Reshaping a nanobody against a RelE/ParE family toxin

The target was a RelE/ParE family toxin from a type II toxin-antitoxin system of Sporolactobacillus. Its site comprised an N-terminal strand and two helices, offering exposed backbone, isoleucines and several lysines. Each effect described here rests on the rating of a computer-predicted interface, so neither structures nor outcomes were measured.

Target sequence: MIISISPMAQVDLKEIKKYIESELENSEAAINTITKITKSIHRLSEFPDSGALLSSKASIQIDCRFLIVGSYFVFYRHERDHIYVLRVLYGRRDYMKILFGDSHNNS

Starting nanobody: QVQLAESGGGLVQPGGSLRLSCSASGGSFNFNFMGWYRQAPGKQRELVASILSLVVEVTNYADSVKGRFTISRDNVEKRVYLEMNNLKPEDTAVYYCNAQENGREYWGQGTQVTVSS

A model of the two together, with the target as the first chain:
């Protein structure tokens, strides 16, 4: 399985690292958190369907799965020989709006 | 336009070591994700080691190689390395360098690693 990380998921990871470093003042925890998330993504190359189906949770017709890594959700889809990592979001955010809503001013 | 080229493969005895190198040309070497994949005969290509290079570099490894393999990146020489120690027959495969930027994927041609007595 080939792993592809979307540009938005890359930005998500940068923001998670920055948040833990600056707001929680803990660079070691930031590195450990990013390491755990990327390790879980790495394992999808062997276990592409290990994440739960998002469609069963929210009646969505999009073939999307997610992993839970600590307090973070990794949203991905599996198509043929590829795993597409879509977003990495904090679990208390309104991820349904973030994933499928688009009504915001982009400021 | 970006081209990746692997080198450093070969035949080695069990317990031996090899260092693979992946050179990048035709681009700026600003990849956010770099990885080594391997493919043994009759098997699917699997991710062996990766570097996520954002604000800090984060490395990850397949469980089968953890503690034995080390991935690293040299931004000056525009190379990615895979140091392989304590090699085992099950490590026998073609090893491929992969790099990703802005949704584009780049692959090398592969280098053969054979671990046999």
């Amino acid at each position: 399985m080939i792993i592809s990380i979307s540009p938005m998921a890359q930005v998500d990871l940068k923001e998670i690292k920055k948040y833990i470093e600056s707001e929680l003042e803990n660079s070691e925890a930031a590195i450990n958190t990013i390491t755990k998330i990327t390790k879980s993504i790495h394992r999808l190359s062997e276990f592409p369907d290990s994440g739960a189906l998002l469609s069963s949770k929210a009646s969505i017709q999009i073939d999307c799965r997610f992993l839970i890594v600590g307090s973070y959700f990794v949203f991905y889809r599996h198509e043929r020989d590829h795993i597409y990592v879509l977003r990495v979001l904090y679990g208390r955010r309104d991820y349904m709006k973030i994933l499928f809503g688009d009504s915001h001013n982009n400021s | 336009q970006v081209q990746l080229a692997e080198s450093g493969g070969g035949l080695v005895q069990p317990g031996g070591s090899l260092r693979l190198s992946c050179s990048a040309s035709g681009g700026s070497f600003n990849f956010n994700f770099m990885g080594w994949y391997r493919q043994a005969p009759g098997k699917q290509r699997e991710l062996v080691a990766s570097i996520l290079s954002l604000v800090v570099e984060v490395t990850n490894y397949a469980d089968s190689v953890k503690g034995r393999f080390t991935i690293s990146r040299d931004n000056v020489e525009k190379r990615v390395y895979l140091e392989m120690n304590n090699l085992k027959p099950e490590d026998t495969a073609v090893y491929y360098c992969n790099a990703q930027e802005n949704g584009r994927e780049y692959w090398g041609q592969g280098t053969q690693v054979t671990v046999s007595s």

Residues are numbered sequentially along each chain, without an antibody numbering scheme. At the start, the nanobody's CDR2 loop lay across the helices, while CDR1, CDR3 and part of the framework met the strand. Every swap was made in the nanobody, and each variant was built from and compared with the best design so far, the current lead.

The first variant changed glycine 103 to valine in CDR3, where the glycine grazed target Pro7. The swap weakened predicted binding. No reliable pose emerged, perhaps because a branched side chain restricted a turn that needed glycine's flexibility.

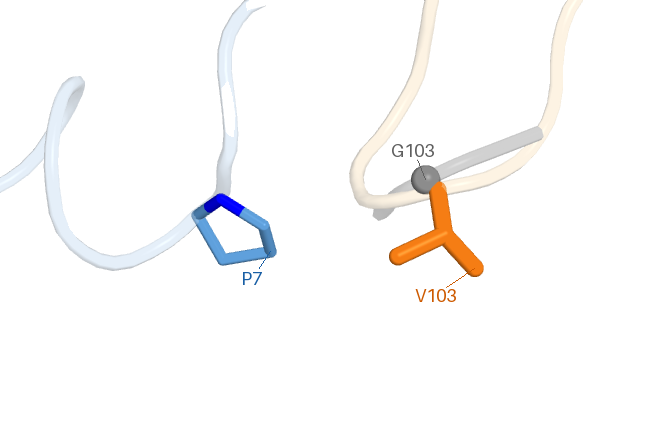
Glycine 103 to valine, overlaid on the earlier pose near target Pro7, with the old side chain gray, the new orange and target residues blue. These views use one predicted model apiece and draw its polar contacts as dashes; the text counts only contacts that most of the models share.

The next variant combined leucine 54 to valine with glutamate 105 to asparagine. Leu54 had rested against target Gln10, Leu13 and Lys14, and Glu105 had hydrogen-bonded to target Ser4. With these swaps, predicted binding improved, and the variant became the current lead. Val54 kept the Gln10 and Lys14 contacts, and Asn105 kept the bond. A smaller side chain or the loss of a charge may have helped, but the two were not separated.

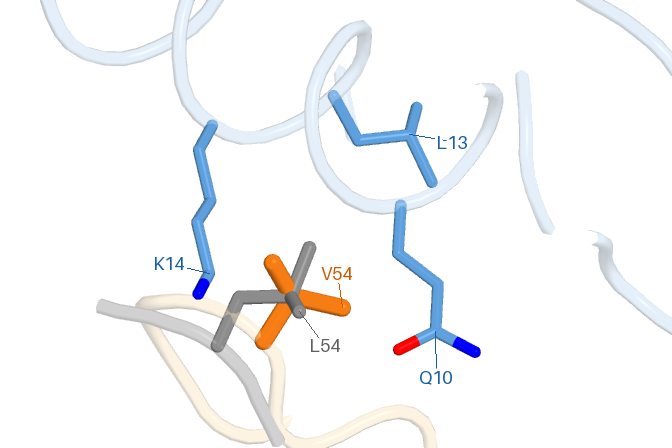
Leucine 54 to valine, with target Gln10, Leu13 and Lys14.

In CDR1, asparagine 32 to phenylalanine replaced a residue lying against target Gln10. Relative to the current lead, modelled binding deteriorated. The complex could not be placed with confidence, suggesting that these surroundings did not readily accommodate the ring.

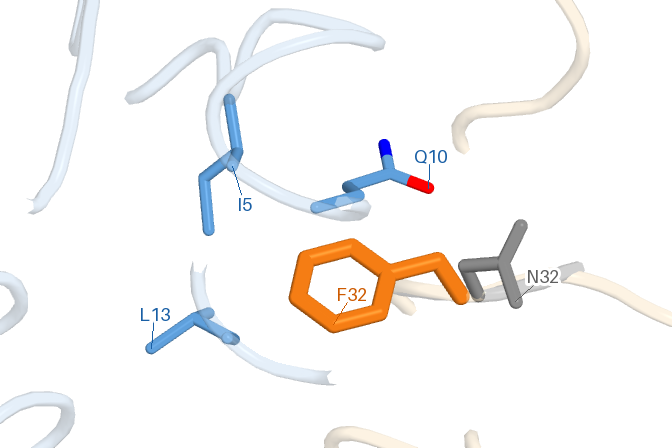
Asparagine 32 to phenylalanine, overlaid on the earlier pose, with target Ile5, Gln10 and Leu13.

Valine 56 to glutamate was paired with asparagine 102 to aspartate. Val56 had leaned on target Lys17, and Asn102 had brushed target Pro7. In their presence, computed binding appeared diminished. Glu56 formed a salt bridge with Lys17 and reached target Ile31, while Asp102 had no steady partner. These contacts did not explain the loss.

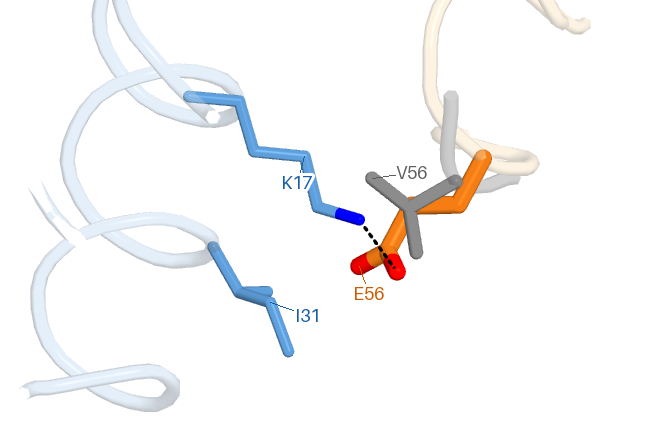
Valine 56 to glutamate, with target Lys17 and Ile31.

Asparagine 102 to aspartate was then joined to leucine 52 to phenylalanine, at a CDR2 position touching target Thr38. The pair produced essentially unaltered predicted binding, and the current lead stayed. Phe52 additionally reached target Ile5, but the binder's Phe33 lost that same residue, so one hydrophobic contact may simply have replaced another.

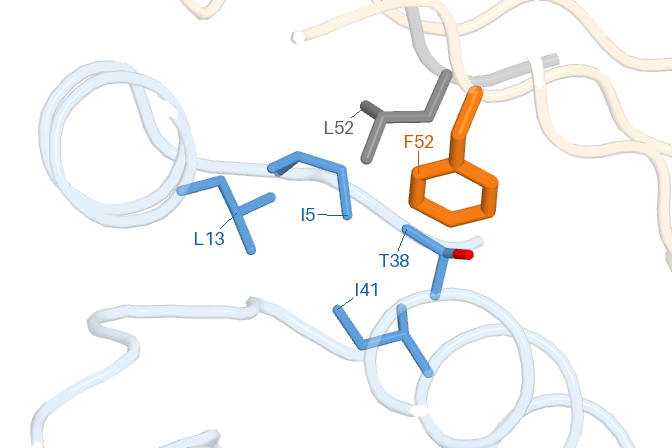
Leucine 52 to phenylalanine, with target Ile5, Leu13, Thr38 and Ile41.

Another variant carried valine 58 to tyrosine and glutamine 100 to leucine. Val58 had touched target Thr35, and Gln100 had hydrogen-bonded to the backbone of target Ile3 and Ile5. The swaps greatly weakened predicted binding, leaving no dependable pose. Leucine's side chain cannot make hydrogen bonds, which offered a likely cause, although neither swap was isolated here.

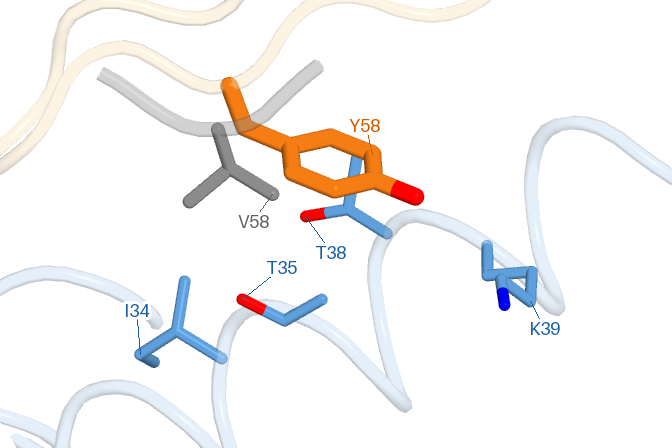
Valine 58 to tyrosine, with target Ile34, Thr35, Thr38 and Lys39.

Phenylalanine 33 to arginine and serine 50 to aspartate altered a contact with target Ile5 and a hydrogen bond to target His42, respectively. When they were introduced, modelled binding weakened. The nanobody adopted a different pose, with Asp50 still bonded to His42 and Arg33 only skimming target Met1 and His42. Charged groups probably suited the original arrangement poorly.

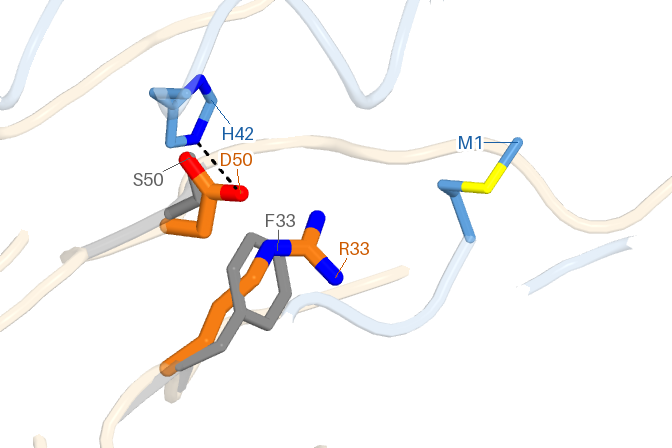
Phenylalanine 33 to arginine and serine 50 to aspartate, with the old binder overlaid on the new pose beside target Met1 and His42.

Four swaps came together next: asparagine 32 to histidine, leucine 52 to phenylalanine, asparagine 102 to aspartate and asparagine 105 to glutamine. The old residues had met target Gln10, Thr38, Pro7 and Ser4, respectively. Predicted binding improved, and all four entered the current lead. His32 and Gln105 added hydrogen bonds to the backbone of target Ile5 and Ile3, while Phe52 spanned target Ile5, Thr38 and Ile41. Since the swaps at 52 and 102 had been neutral together, the new bonds to the strand were a plausible source of the gain.

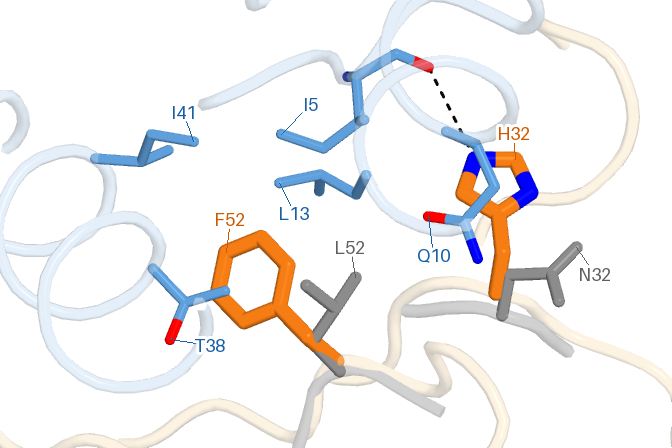
Leucine 52 to phenylalanine and asparagine 32 to histidine, with target Ile5, Gln10, Leu13, Thr38 and Ile41.

Serine 50 to asparagine was combined with serine 53 to asparagine. Ser50 had bonded to target His42, and Ser53 had scarcely reached target Gln10. Computed binding appeared greatly diminished. Asn50 kept the bond, but the pose shifted, and the binder's His32 and Tyr37 lost contacts with the strand. Extra bulk in CDR2 may have displaced the nanobody.

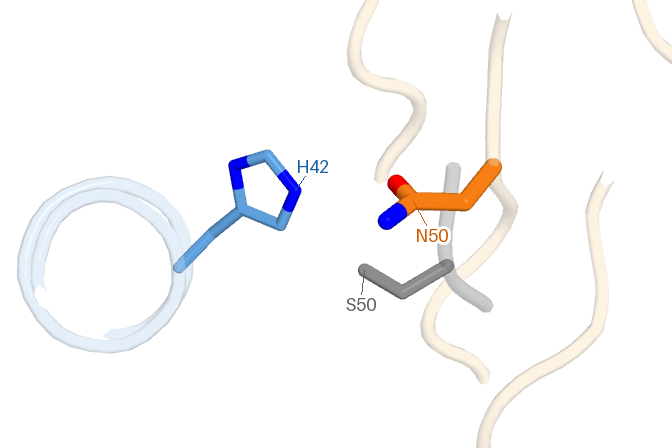
Serine 50 to asparagine, with target His42.

Histidine 32 to phenylalanine was tested alone. The histidine had touched target Ile5 and Gln10 and bonded to the Ile5 backbone. The swap produced much weaker predicted binding and no trustworthy pose. Phenylalanine's ring could not supply that hydrogen bond, and apparently nothing in this design compensated.

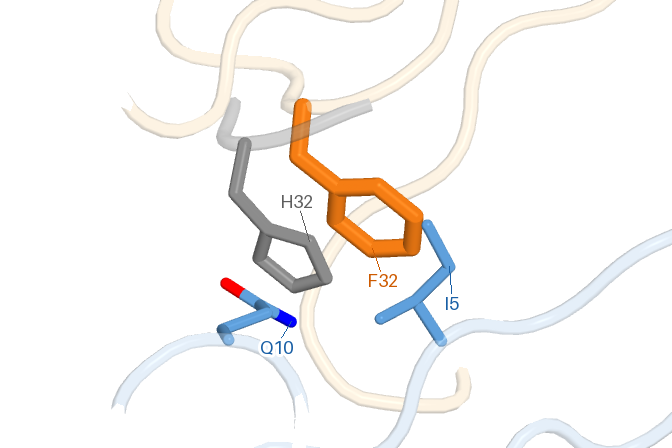
Histidine 32 to phenylalanine, with target Ile5 and Gln10.

Phenylalanine 33 to proline accompanied glycine 103 to serine, at positions adjoining target Ile5 and Pro7. Together they greatly weakened modelled binding. The pose was uncertain. Proline removed an aromatic contact and serine replaced a flexible glycine, so either could have distorted its loop.

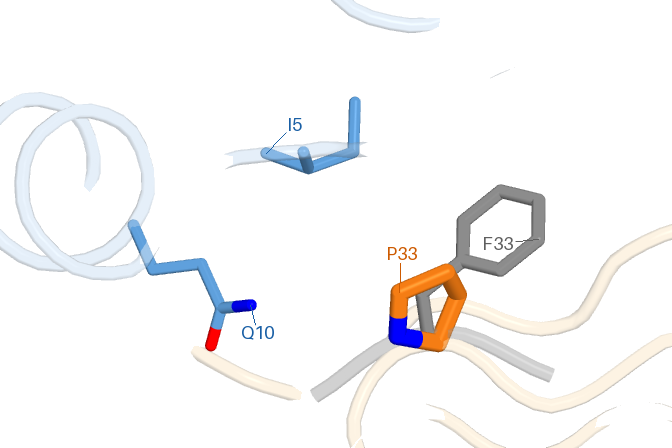
Phenylalanine 33 to proline, with target Ile5 and Gln10.

The following variant took serine 50 to tryptophan and phenylalanine 52 to tyrosine. Ser50 had bonded to target His42, beside the Phe52 contacts with target Ile5, Thr38 and Ile41. Predicted binding weakened sharply. Trp50 touched target Thr38, Lys39 and His42, but the pose moved, Tyr52 lost Ile41 and the binder's His32 lost its backbone bond. The larger residues seemed to gain local contacts at the expense of the overall fit.

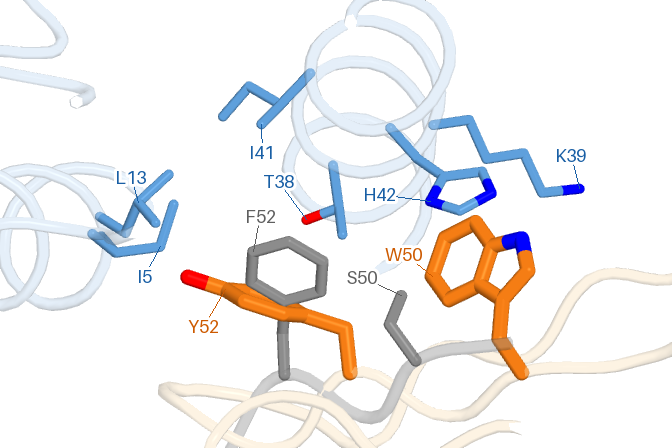
Phenylalanine 52 to tyrosine and serine 50 to tryptophan, with target Ile5, Leu13, Thr38, Lys39, Ile41 and His42.

Valine 54 to tryptophan was paired with glutamine 100 to tyrosine. Val54 had sat against target Leu13 and Lys14, and Gln100 had bonded to the strand's backbone. Modelled binding deteriorated steeply, with no convincing pose. Either ring might have crowded the interface, and this was another loss in which the amide at 100 had been removed.

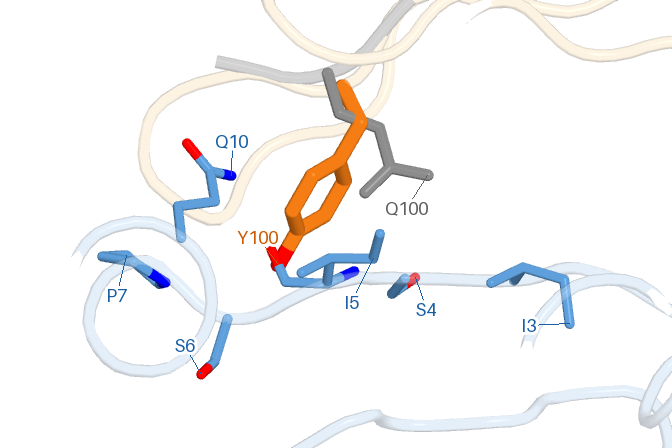
Glutamine 100 to tyrosine, with target Ile3, Ser4, Ile5, Ser6, Pro7 and Gln10.

Histidine 32 to phenylalanine returned alongside valine 56 to glutamate. His32 had engaged target Ile5 and Gln10, and Val56 target Lys17. In the presence of both, predicted binding appeared greatly enhanced, giving a new current lead. Phe32 spread over target Ile5, Gln10, Leu13 and Lys14, Glu56 formed a salt bridge with Lys17, and the binder's Glu101 gained a hydrogen bond to Gln10. Phe32 alone had lost heavily in the same background, so Glu56 made the difference, perhaps by securing a pose in which the ring could settle. Yet Glu56 had also appeared in an earlier losing pair, so its value apparently depended on its surroundings too.

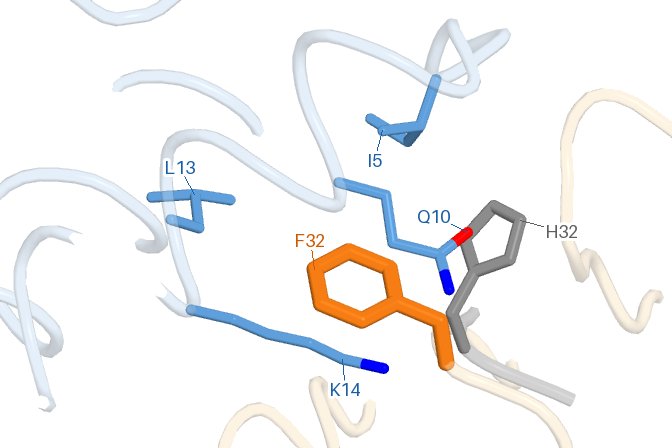
Histidine 32 to phenylalanine, with target Ile5, Gln10, Leu13 and Lys14.

Valine 58 to tyrosine was then made alone, replacing a side chain that touched only target Thr35. It produced tighter predicted binding and joined the current lead. The ring lay along target Ile31, Ile34, Thr35 and Thr38, probably covering helix surface that valine was too short to reach. This cast further suspicion on Leu100 in the earlier pairing, though the background had also changed.

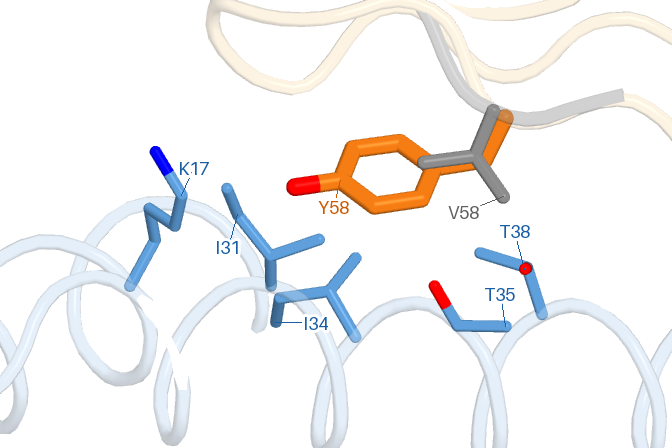
Valine 58 to tyrosine, with target Lys17, Ile31, Ile34, Thr35 and Thr38.

Phenylalanine 32 to methionine came with phenylalanine 33 to tyrosine. Both old rings had touched target Ile5, and Phe32 also met target Gln10 and Leu13. The swaps greatly weakened computed binding. Tyr33 kept Ile5, but Met32 did not, and the binder's Glu56 lost its salt bridge. This again hinted that CDR1 packing and the charge pair were linked.

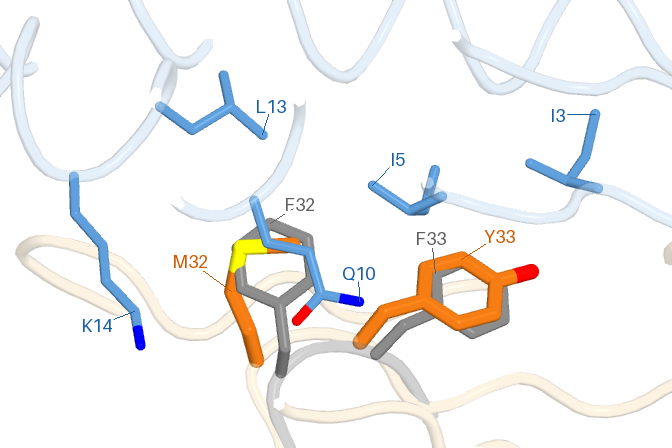
Phenylalanine 32 to methionine and phenylalanine 33 to tyrosine, with target Ile3, Ile5, Gln10, Leu13 and Lys14.

A further variant combined serine 50 to tyrosine, tyrosine 58 to glutamine, glutamate 101 to tyrosine and aspartate 102 to asparagine. Ser50 had bonded to target His42, Tyr58 had covered target Ile31, Ile34, Thr35 and Thr38, and the other two had bonded to target Gln10. Predicted binding weakened severely, and no pose was reliable. Crowding at 50 and lost packing at 58 were plausible causes, but no single swap could be blamed.

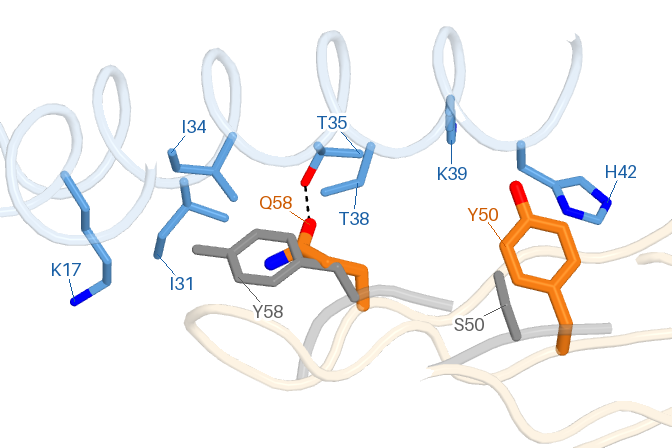
Tyrosine 58 to glutamine and serine 50 to tyrosine, with target Lys17, Ile31, Ile34, Thr35, Thr38, Lys39 and His42.

Valine 54 to leucine was paired with tyrosine 58 to threonine. Val54 had contacted target Leu13, Lys14, Lys17 and Ile34, next to the helix face under Tyr58. Modelled binding deteriorated. Thr58 touched Thr35 and bonded to Thr38 but reached neither isoleucine, while Leu54 lost Lys17 and the Glu56 salt bridge disappeared. One new hydrogen bond apparently could not repay those losses.

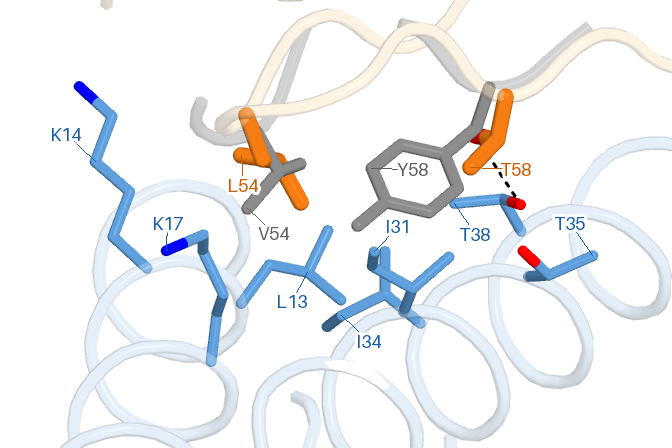
Valine 54 to leucine and tyrosine 58 to threonine, with target Leu13, Lys14, Lys17, Ile31, Ile34, Thr35 and Thr38.

The best design was therefore the lead that gained Tyr58. It differed from the start by Phe32, Phe52, Val54, Glu56, Tyr58, Asp102 and Gln105, and was predicted to bind far better, with a confidently modelled interface.

Final nanobody: QVQLAESGGGLVQPGGSLRLSCSASGGSFNFFFMGWYRQAPGKQRELVASIFSVVEEYTNYADSVKGRFTISRDNVEKRVYLEMNNLKPEDTAVYYCNAQEDGRQYWGQGTQVTVSS

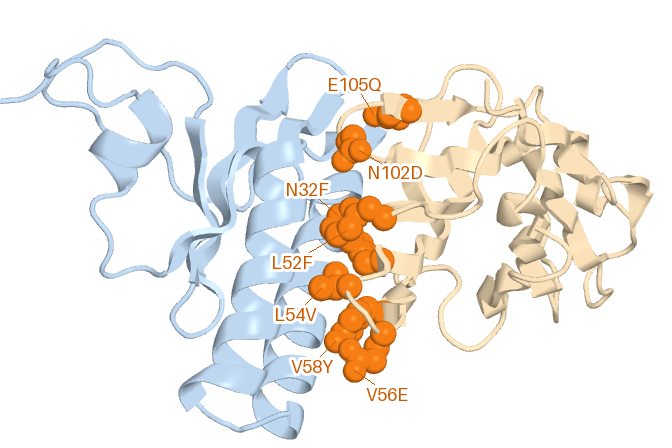
The final complex, with the target pale blue, the nanobody pale orange and side chains differing from the start as orange spheres.

The predictions favored hydrogen bonds along the target's strand combined with hydrophobic cover beside it. Binder Gln100, Gln105 and Tyr37 bonded to the backbone of target Ile3, with Gln100 also reaching that of Ile5, while framework residues Arg45 and Trp107 rested on target Ile2. Phenylalanines at binder positions 32, 33 and 52 gathered around target Ile5, although the one at 32 was favored only with Glu56 present. On the helices, the preferred set was a compact valine at 54, an acid at 56 facing target Lys17 and a broad aromatic at 58 over target Ile31 and Ile34. A small serine at 50 met target His42, and binder Asp63 paired with target Arg43.

The predictions argued against enlarging Ser50 or replacing Phe33, Gln100 or Gly103, with the caution that only Gly103 was tested alone. They also favored judging each swap in context, since the same side chain could lose in one design and win in another.